Editing a nanobody against a LAGLIDADG homing endonuclease

Target sequence: MFSKFHIGDTPVCHCGIADMTMEHLLQHCPIHQKLRAETWSADTPVQEKIFGTLQSLRCTADFIRSSGVPV

Starting nanobody: QVQLVESGGGLVQAGGSLRLSCAASGRTSSIYATAWFRQAPGKEREFVAAVHSSGRLNYADSVKGRFTISRDNAKNTVFLQMNSLKPEDTAVYYCAAAVIDYPGGRYYPEQYWGQGTQVTVSS

Predicted starting complex, target first:
Amino acid sequence: MFSKFHIGDTPVCHCGIADMTMEHLLQHCPIHQKLRAETWSADTPVQEKIFGTLQSLRCTADFIRSSGVPV
Amino acid sequence: QVQLVESGGGLVQAGGSLRLSCAASGRTSSIYATAWFRQAPGKEREFVAAVHSSGRLNYADSVKGRFTISRDNAKNTVFLQMNSLKPEDTAVYYCAAAVIDYPGGRYYPEQYWGQGTQVTVSS
Repeated sequence: MFSKFHIGDTPVCHCGIADMTMEHLLQHCPIHQKLRAETWSADTPVQEKIFGTLQSLRCTADFIRSSGVPV
Repeated sequence: QVQLVESGGGLVQAGGSLRLSCAASGRTSSIYATAWFRQAPGKEREFVAAVHSSGRLNYADSVKGRFTISRDNAKNTVFLQMNSLKPEDTAVYYCAAAVIDYPGGRYYPEQYWGQGTQVTVSS
């Protein structure tokens, strides 16, 4: 049913600077900057968050859950 | 639920070019990122390049300026154009896809990997 939708129910992030995509949430969205900084070091590349070790993937899952963004 | 098939590998002289393809089938509309990794003998698998659903691209420093990742959504295929190849690029190249395919607000990471295609660069 929802295969055409972006992450959450809208195509544009409430931050106003980009569409809501997984890459935007994990790396760029200013709404989640504090949670992001608490979850990863500033040097963590997005590909590690998405394709990293099991530990990295667990961090990513926890971040997404804590962000409150529906998928 | 996603299957990935790599192709386009082979033997090439240093300085040459190859184009790898990663054809995806199954629930491809749930893919939010596709990446290439490579693994040389005796080394850990390493990141090469990624394309995101936003269209944003990422590259490992060792391949910037030489490799280009691109996506043809109509054919559910991701390409890696590899130019100026060096012997150090010799590896098995793997395609990987990150997927969101559960209802509700609960996630955990789900990924699919291809079987790999060999690239050998002779000096």

The target was a LAGLIDADG homing endonuclease from Littorina saxatilis, possibly a single domain of it. Residues are numbered sequentially along each chain, without an antibody scheme. Nothing was measured: all structures and binding effects are computational predictions.

The starting site centred on the helical target residues I50 and F51, with F51 surrounded by binder A33, A35, F37, A96, A98 and Q111. The binder's CDR2 met the acidic target E23, while CDR3 covered the nonpolar target residues M22, A61, I64 and V71. Each candidate was made from, and compared with, the best design so far, called the parent sequence. All edits were in the binder.

1. N58L in CDR2 and P109W in CDR3 gave a large predicted loss. N58 had only grazed target V46 and Q47, while P109 had rested on target A61. The candidate could not be placed reliably, so its contacts were unknown. Tryptophan may have been too bulky beside the target helix, but the edits were not tested separately.

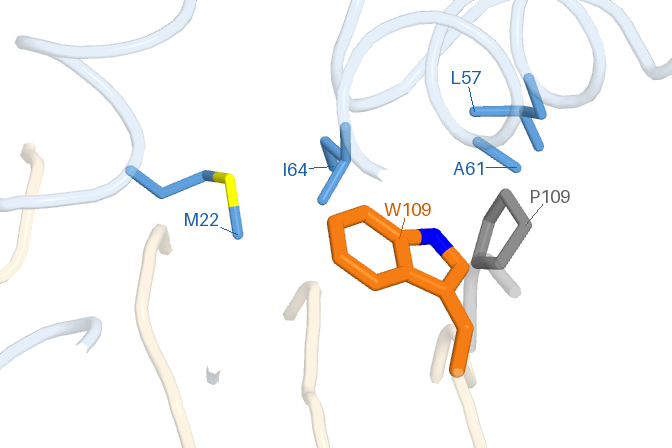
P109W overlaid on the parent pose near target M22, L57, A61 and I64, with the old side chain gray, the new one orange and target residues blue. Throughout, dashed lines are the polar contacts of just the one model drawn; only those that persist from model to model count as bonds in the text.

2. With R56Q in CDR2 and Y107M in CDR3, predicted affinity decreased. R56 had formed a salt bridge with target E23 and a hydrogen bond to target H28; neutral glutamine still touched E23 but made neither. M107 kept tyrosine's contacts with target I64 and V71, leaving the loss of arginine as the likelier cause.

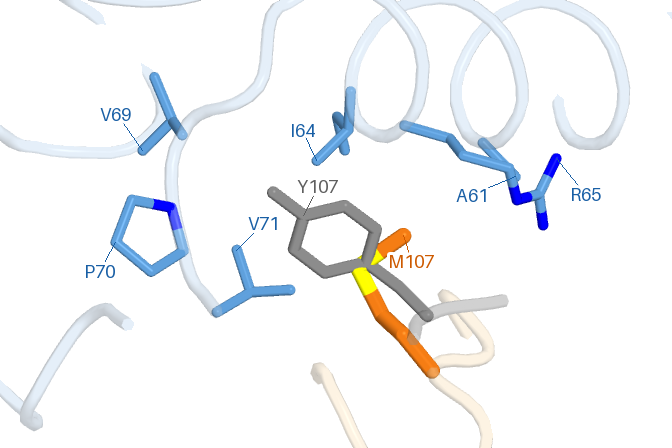
Y107M beside target A61, I64, R65 and V71.

3. R56W in CDR2 and I100R in CDR3 were predicted to weaken binding. Tryptophan removed the charge that had paired with target E23, and arginine put a charge where I100 had lain against nonpolar target M22 and V71. Either mismatch could have mattered, but no dependable pose showed the new contacts.

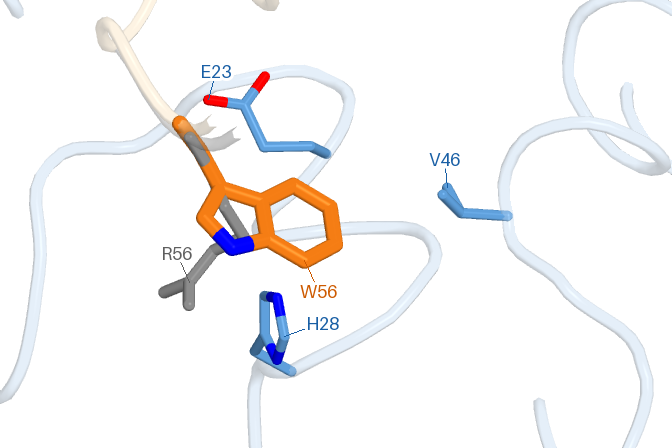
R56W with target E23, H28 and V46.

4. Pairing A33Y in CDR1 with H52K in CDR2 was predicted to be severely damaging. A33 had fitted against target I50 and F51, and H52 against target E23 and V46. The new binding mode was uncertain. Lysine could in principle complement E23, but a tyrosine ring may not have fitted where a methyl group had sat.

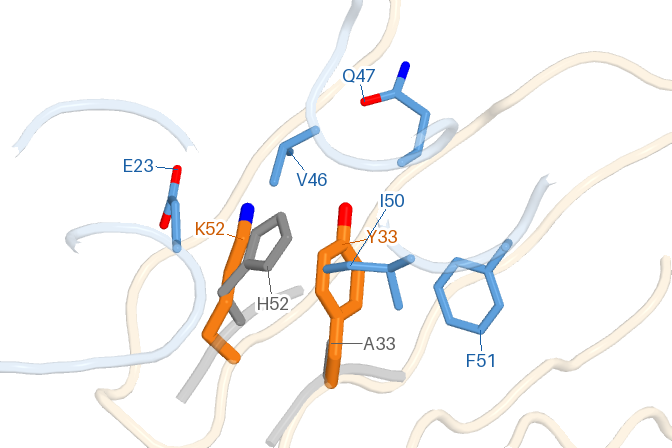
A33Y and H52K with target E23, V46, I50 and F51.

5. L57T in CDR2 and V99L in CDR3 were predicted to strengthen binding. Neither position held a consistent target contact before or after. Elsewhere, binder N58 gained a hydrogen bond to target Q47, and binder framework residues N76 and V78 met target M1. This suggested an indirect effect on how the loops sat. Both edits entered the parent sequence.

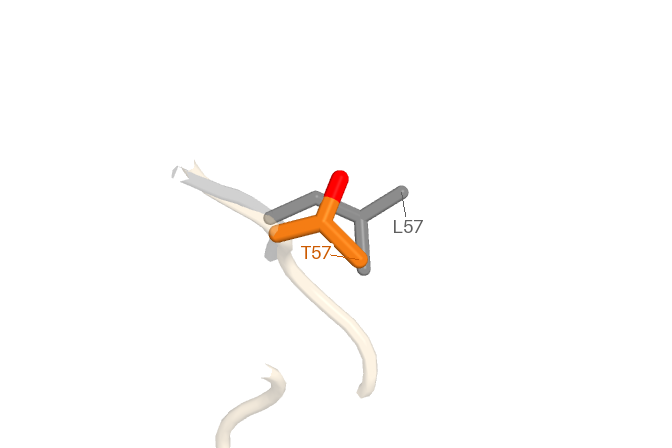
L57T, with no target residue close enough to be drawn.

6. H52Y in CDR2 and Q111H in CDR3 left predicted affinity essentially unchanged. Y52 retained contact with target E23 and V46 and also reached I50. H111, like glutamine, hydrogen-bonded to the backbone of target I50 and touched target F51 and L57. Both replacements appeared to fill the existing roles, and the parent sequence was kept.

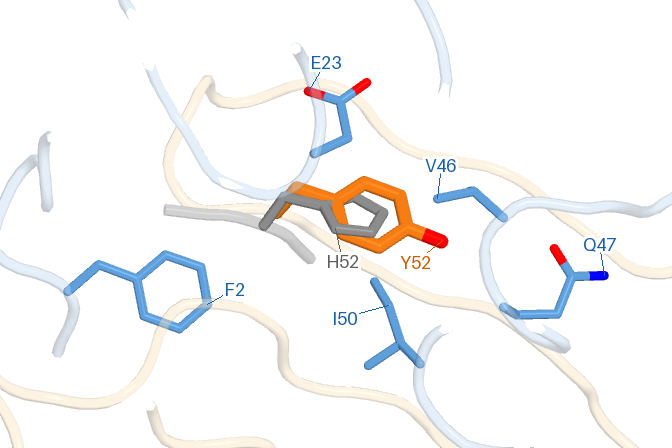
H52Y among target F2, E23, V46, Q47 and I50.

7. Predicted affinity decreased sharply with S29L in CDR1 and A96D in CDR3. S29 had shared a backbone-to-backbone hydrogen bond with target K4, and A96 had touched target F51. No trustworthy complex emerged. Burying aspartate's charge against a phenyl ring was a plausible cost, although S29L could also have contributed.

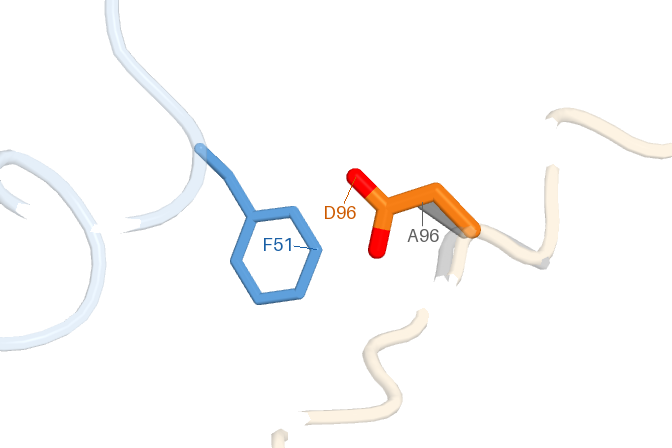
A96D overlaid on the parent pose beside target F51.

8. A35L in CDR1 and G105I in CDR3 were predicted to weaken binding greatly. A35 had bordered target F51, whereas G105 had no lasting target contact. The candidate's placement was unresolved. Leucine may have taken space that F51 needed, or replacing the flexible glycine may have distorted CDR3.

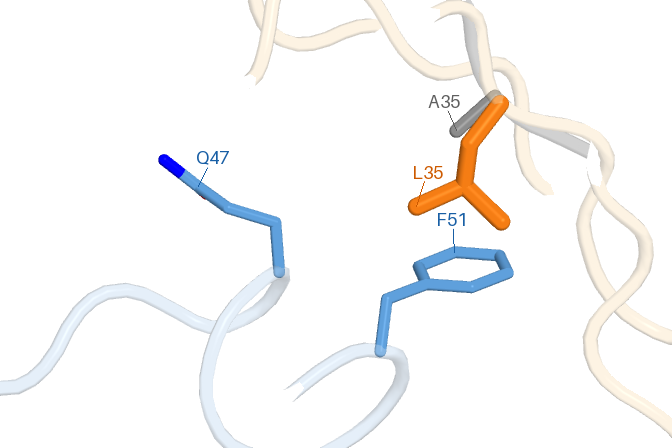
A35L overlaid on the parent pose near target Q47 and F51.

9. S29W in CDR1 with A97Q in CDR3 produced a large predicted loss. The S29 backbone had bonded to target K4, and A97 had lain at the very edge of target F51. Both replacements added bulk that might have displaced the loops, but the modelled complex was too uncertain to show this.

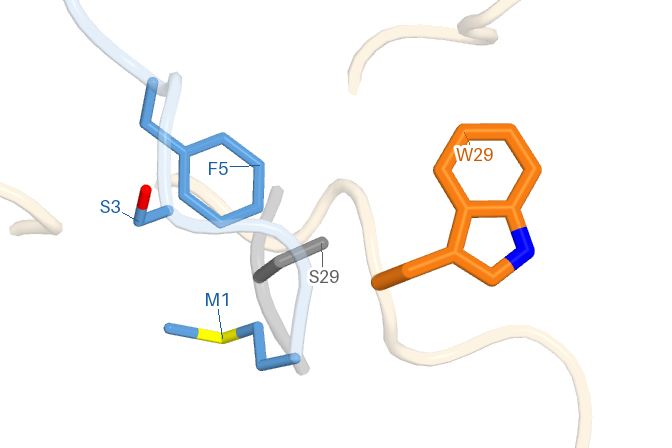
S29W near target M1, S3 and F5.

10. The CDR3 edits G104Y and E110T brought a predicted gain. Neither position engaged the target consistently in either design, so contacts did not explain the result. Replacing a glycine and removing a negative charge might have altered the loop's preferred shape. This candidate became the parent sequence.

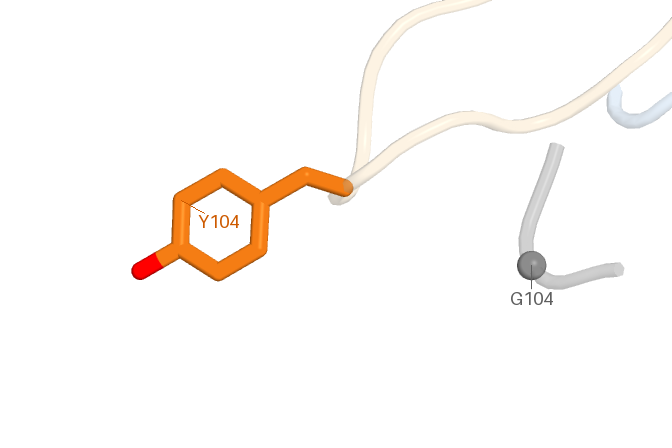
G104Y with the old binder overlaid on the new pose and no target residue near enough to draw.

11. I31T in CDR1 and P109S in CDR3 were predicted to be damaging. I31 had touched target M1 and F2; threonine kept only F2. Binder N73 lost its backbone hydrogen bond with target M1, while binder Y32 picked up target F5. Serine gave up proline's contacts with target T60 and A61 altogether, and losing that rigid, nonpolar ring may have been the larger cost.

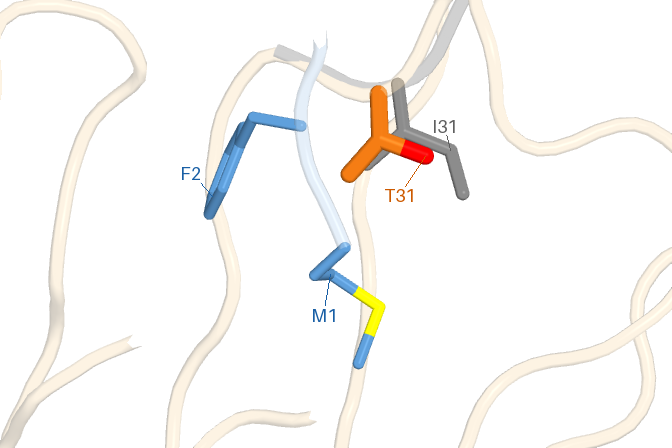
I31T beside target M1 and F2.

12. With I31L in CDR1 and S53R in CDR2, predicted affinity decreased. Leucine lost isoleucine's contacts with target M1 and F2. S53 had sat against target F5, whereas the long arginine only skimmed target S3, F5 and H6. Binder A24 also lost its contact with target M1, binder N73 its backbone bond to M1, and binder V51 its contact with target F2. Together the edits seemed to unseat the target's N-terminal loop.

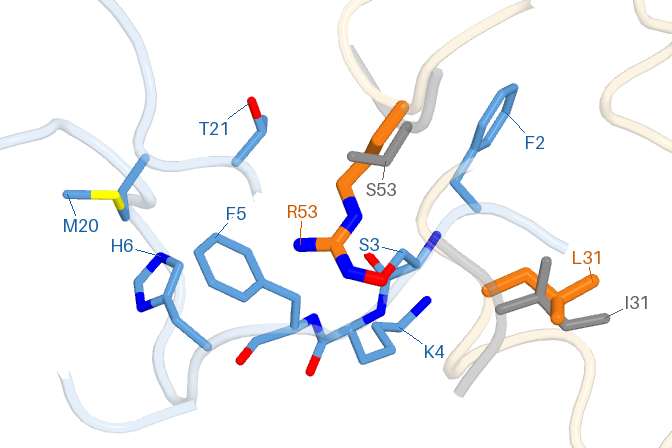
S53R and I31L near target F2, S3, K4, F5 and H6.

13. A33Y in CDR1 and A98L in CDR3 led to a steep predicted loss. Both alanines had touched target F51, and A33 had also met target I50. No reliable arrangement was found for the larger residues. As in candidate 4, crowding around F51 was a reasonable inference, though A33Y was again accompanied by another edit.

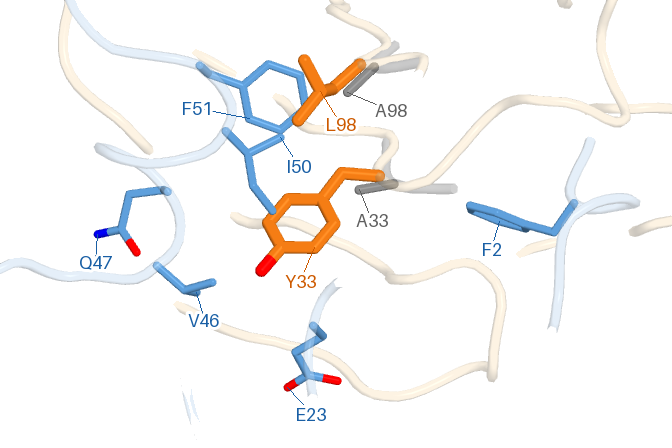
A33Y and A98L overlaid on the parent pose near target V46, Q47, I50 and F51.

14. I31V in CDR1 and Y107L in CDR3 were predicted to be advantageous. Valine kept target F2, although its contact with target M1 and binder N73's backbone bond to M1 were lost. Y107 had touched target I64, R65 and V71; leucine instead settled on nonpolar A61 and I64. Binder R106 also no longer lay near target R65, which may have eased repulsion between positive charges. The same M1 losses had occurred in candidate 11, so they probably did not account for that result alone. Both edits joined the parent sequence.

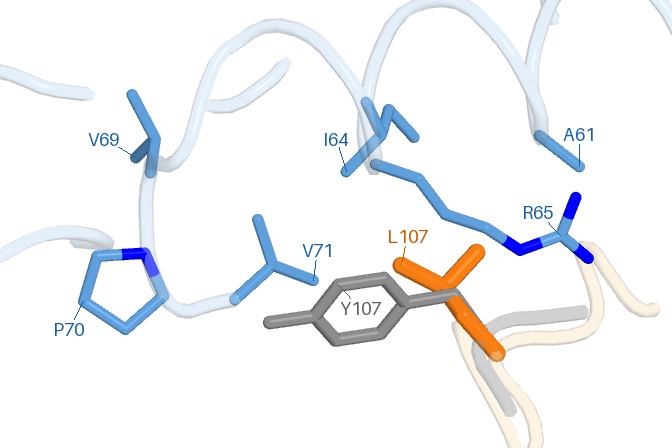
Y107L beside target A61, I64, R65 and V71.

15. The CDR1 edits T28S and T34D were predicted to be tolerated, with little net change. Serine lost threonine's faint contacts with target M1, F2 and S3, while D34 touched target F2 as T34 had. Binder R106 came against target R65, adding contact but bringing like charges together, and binder L107 left target A61. Neither edit was carried forward.

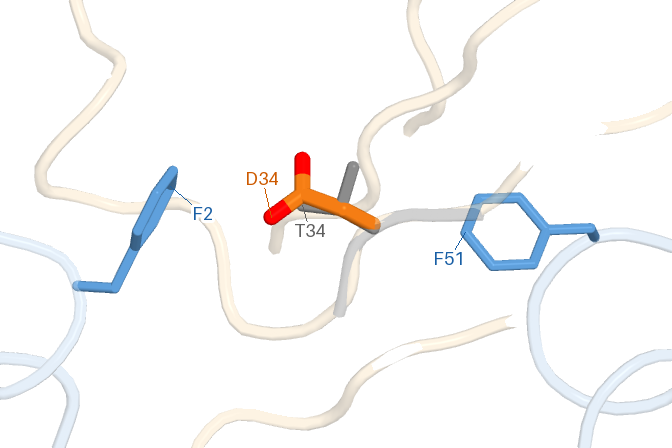
T34D with target F2 and F51.

16. Y32R in CDR1 and Y102K in CDR3 were predicted to weaken binding. Y32 had spanned target M22 and I50, but arginine reached only M22. K102 touched target V71 without tyrosine's hydrogen bond to its backbone. In the binder's CDR2, H52 lost target V46, S53 lost target F5, and S54 lost its hydrogen bond to target E23. Flexible, charged chains seemed poor substitutes for this pair of rings.

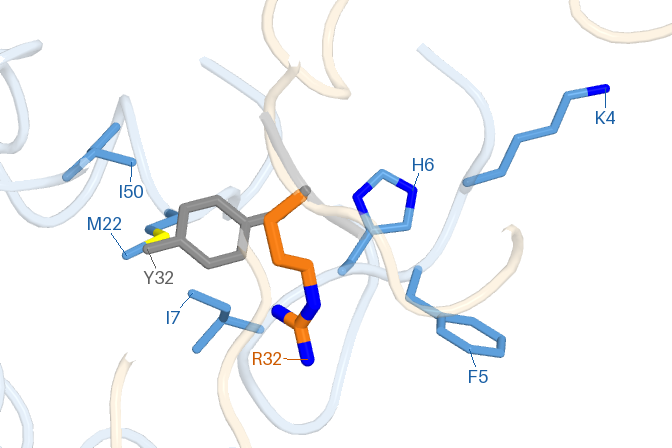
Y32R near target F5, H6, I7, M22 and I50.

17. Y32L in CDR1 and A98P in CDR3 decreased predicted affinity greatly. Y32 had contacted target M22 and I50, and A98 target F51; the new contacts could not be assigned with confidence. Leucine lacked the ring's reach, and proline may have bent the backbone beside F51, but their effects could not be separated.

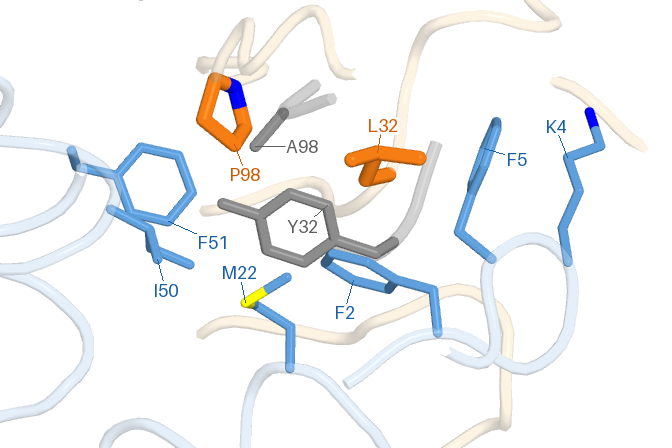
Y32L and A98P near target F2, M22, I50 and F51.

18. Y32D in CDR1 with H52Y in CDR2 gave a large predicted loss. D32 touched target M22 and hydrogen-bonded to its backbone but lost target I50, while Y52 added I50 to its contacts with target E23 and V46. Binder L107 and P109 left target A61, and binder S53 left target F5. New contacts from binder R56, Y108 and P109, to target H28, A61 and M22 respectively, did not compensate. Because H52Y had been tolerated in candidate 6, a short, charged residue at position 32 was the likelier cause.

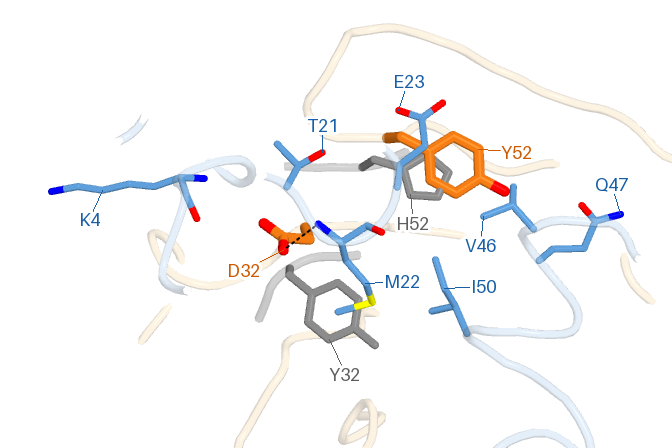
H52Y and Y32D near target M22, E23, V46 and I50.

The best design was candidate 14, which carried I31V, L57T, V99L, G104Y, Y107L and E110T and represented a large predicted gain over the start.

Final sequence: QVQLVESGGGLVQAGGSLRLSCAASGRTSSVYATAWFRQAPGKEREFVAAVHSSGRTNYADSVKGRFTISRDNAKNTVFLQMNSLKPEDTAVYYCAAALIDYPYGRLYPTQYWGQGTQVTVSS

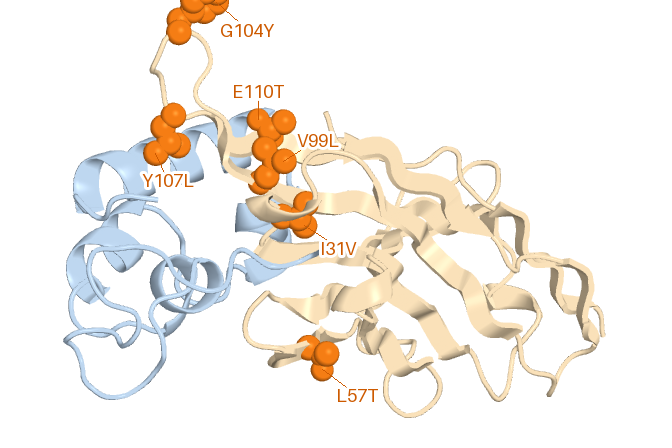
The whole final complex, with the target pale blue, the binder pale orange and side chains that differ from the start shown as orange spheres.

The predictions favored a close, nonpolar pocket for target F51, lined by small alanines at binder positions 33, 35, 96 and 98 together with F37. Every candidate that replaced one of these alanines suffered a large predicted loss, though each also carried a second edit. Nearby, they favored binder Y32 spanning target M22 and I50, and accepted histidine or tyrosine at binder 52 and a hydrogen-bonding glutamine or histidine at binder 111.

Around this core, the favored design met target E23 with a positive R56 and the hydroxyl of S54, and target Q47 with the amide of N58. Nonpolar binder I100, L107 and P109 covered the target surface formed by M22, T60, A61, I64 and V71, while binder Y102 bonded to the V71 backbone. Compact binder S29, V31, T34 and S53 held the target's N-terminal loop, with help from the framework. Paired edits at binder 57 and 99, and at 104 and 110, brought predicted gains without steady target contacts of their own. The predictions argued against adding bulk or charge around target F51, removing the positive partner of target E23, or putting charged residues against target M22 and I50.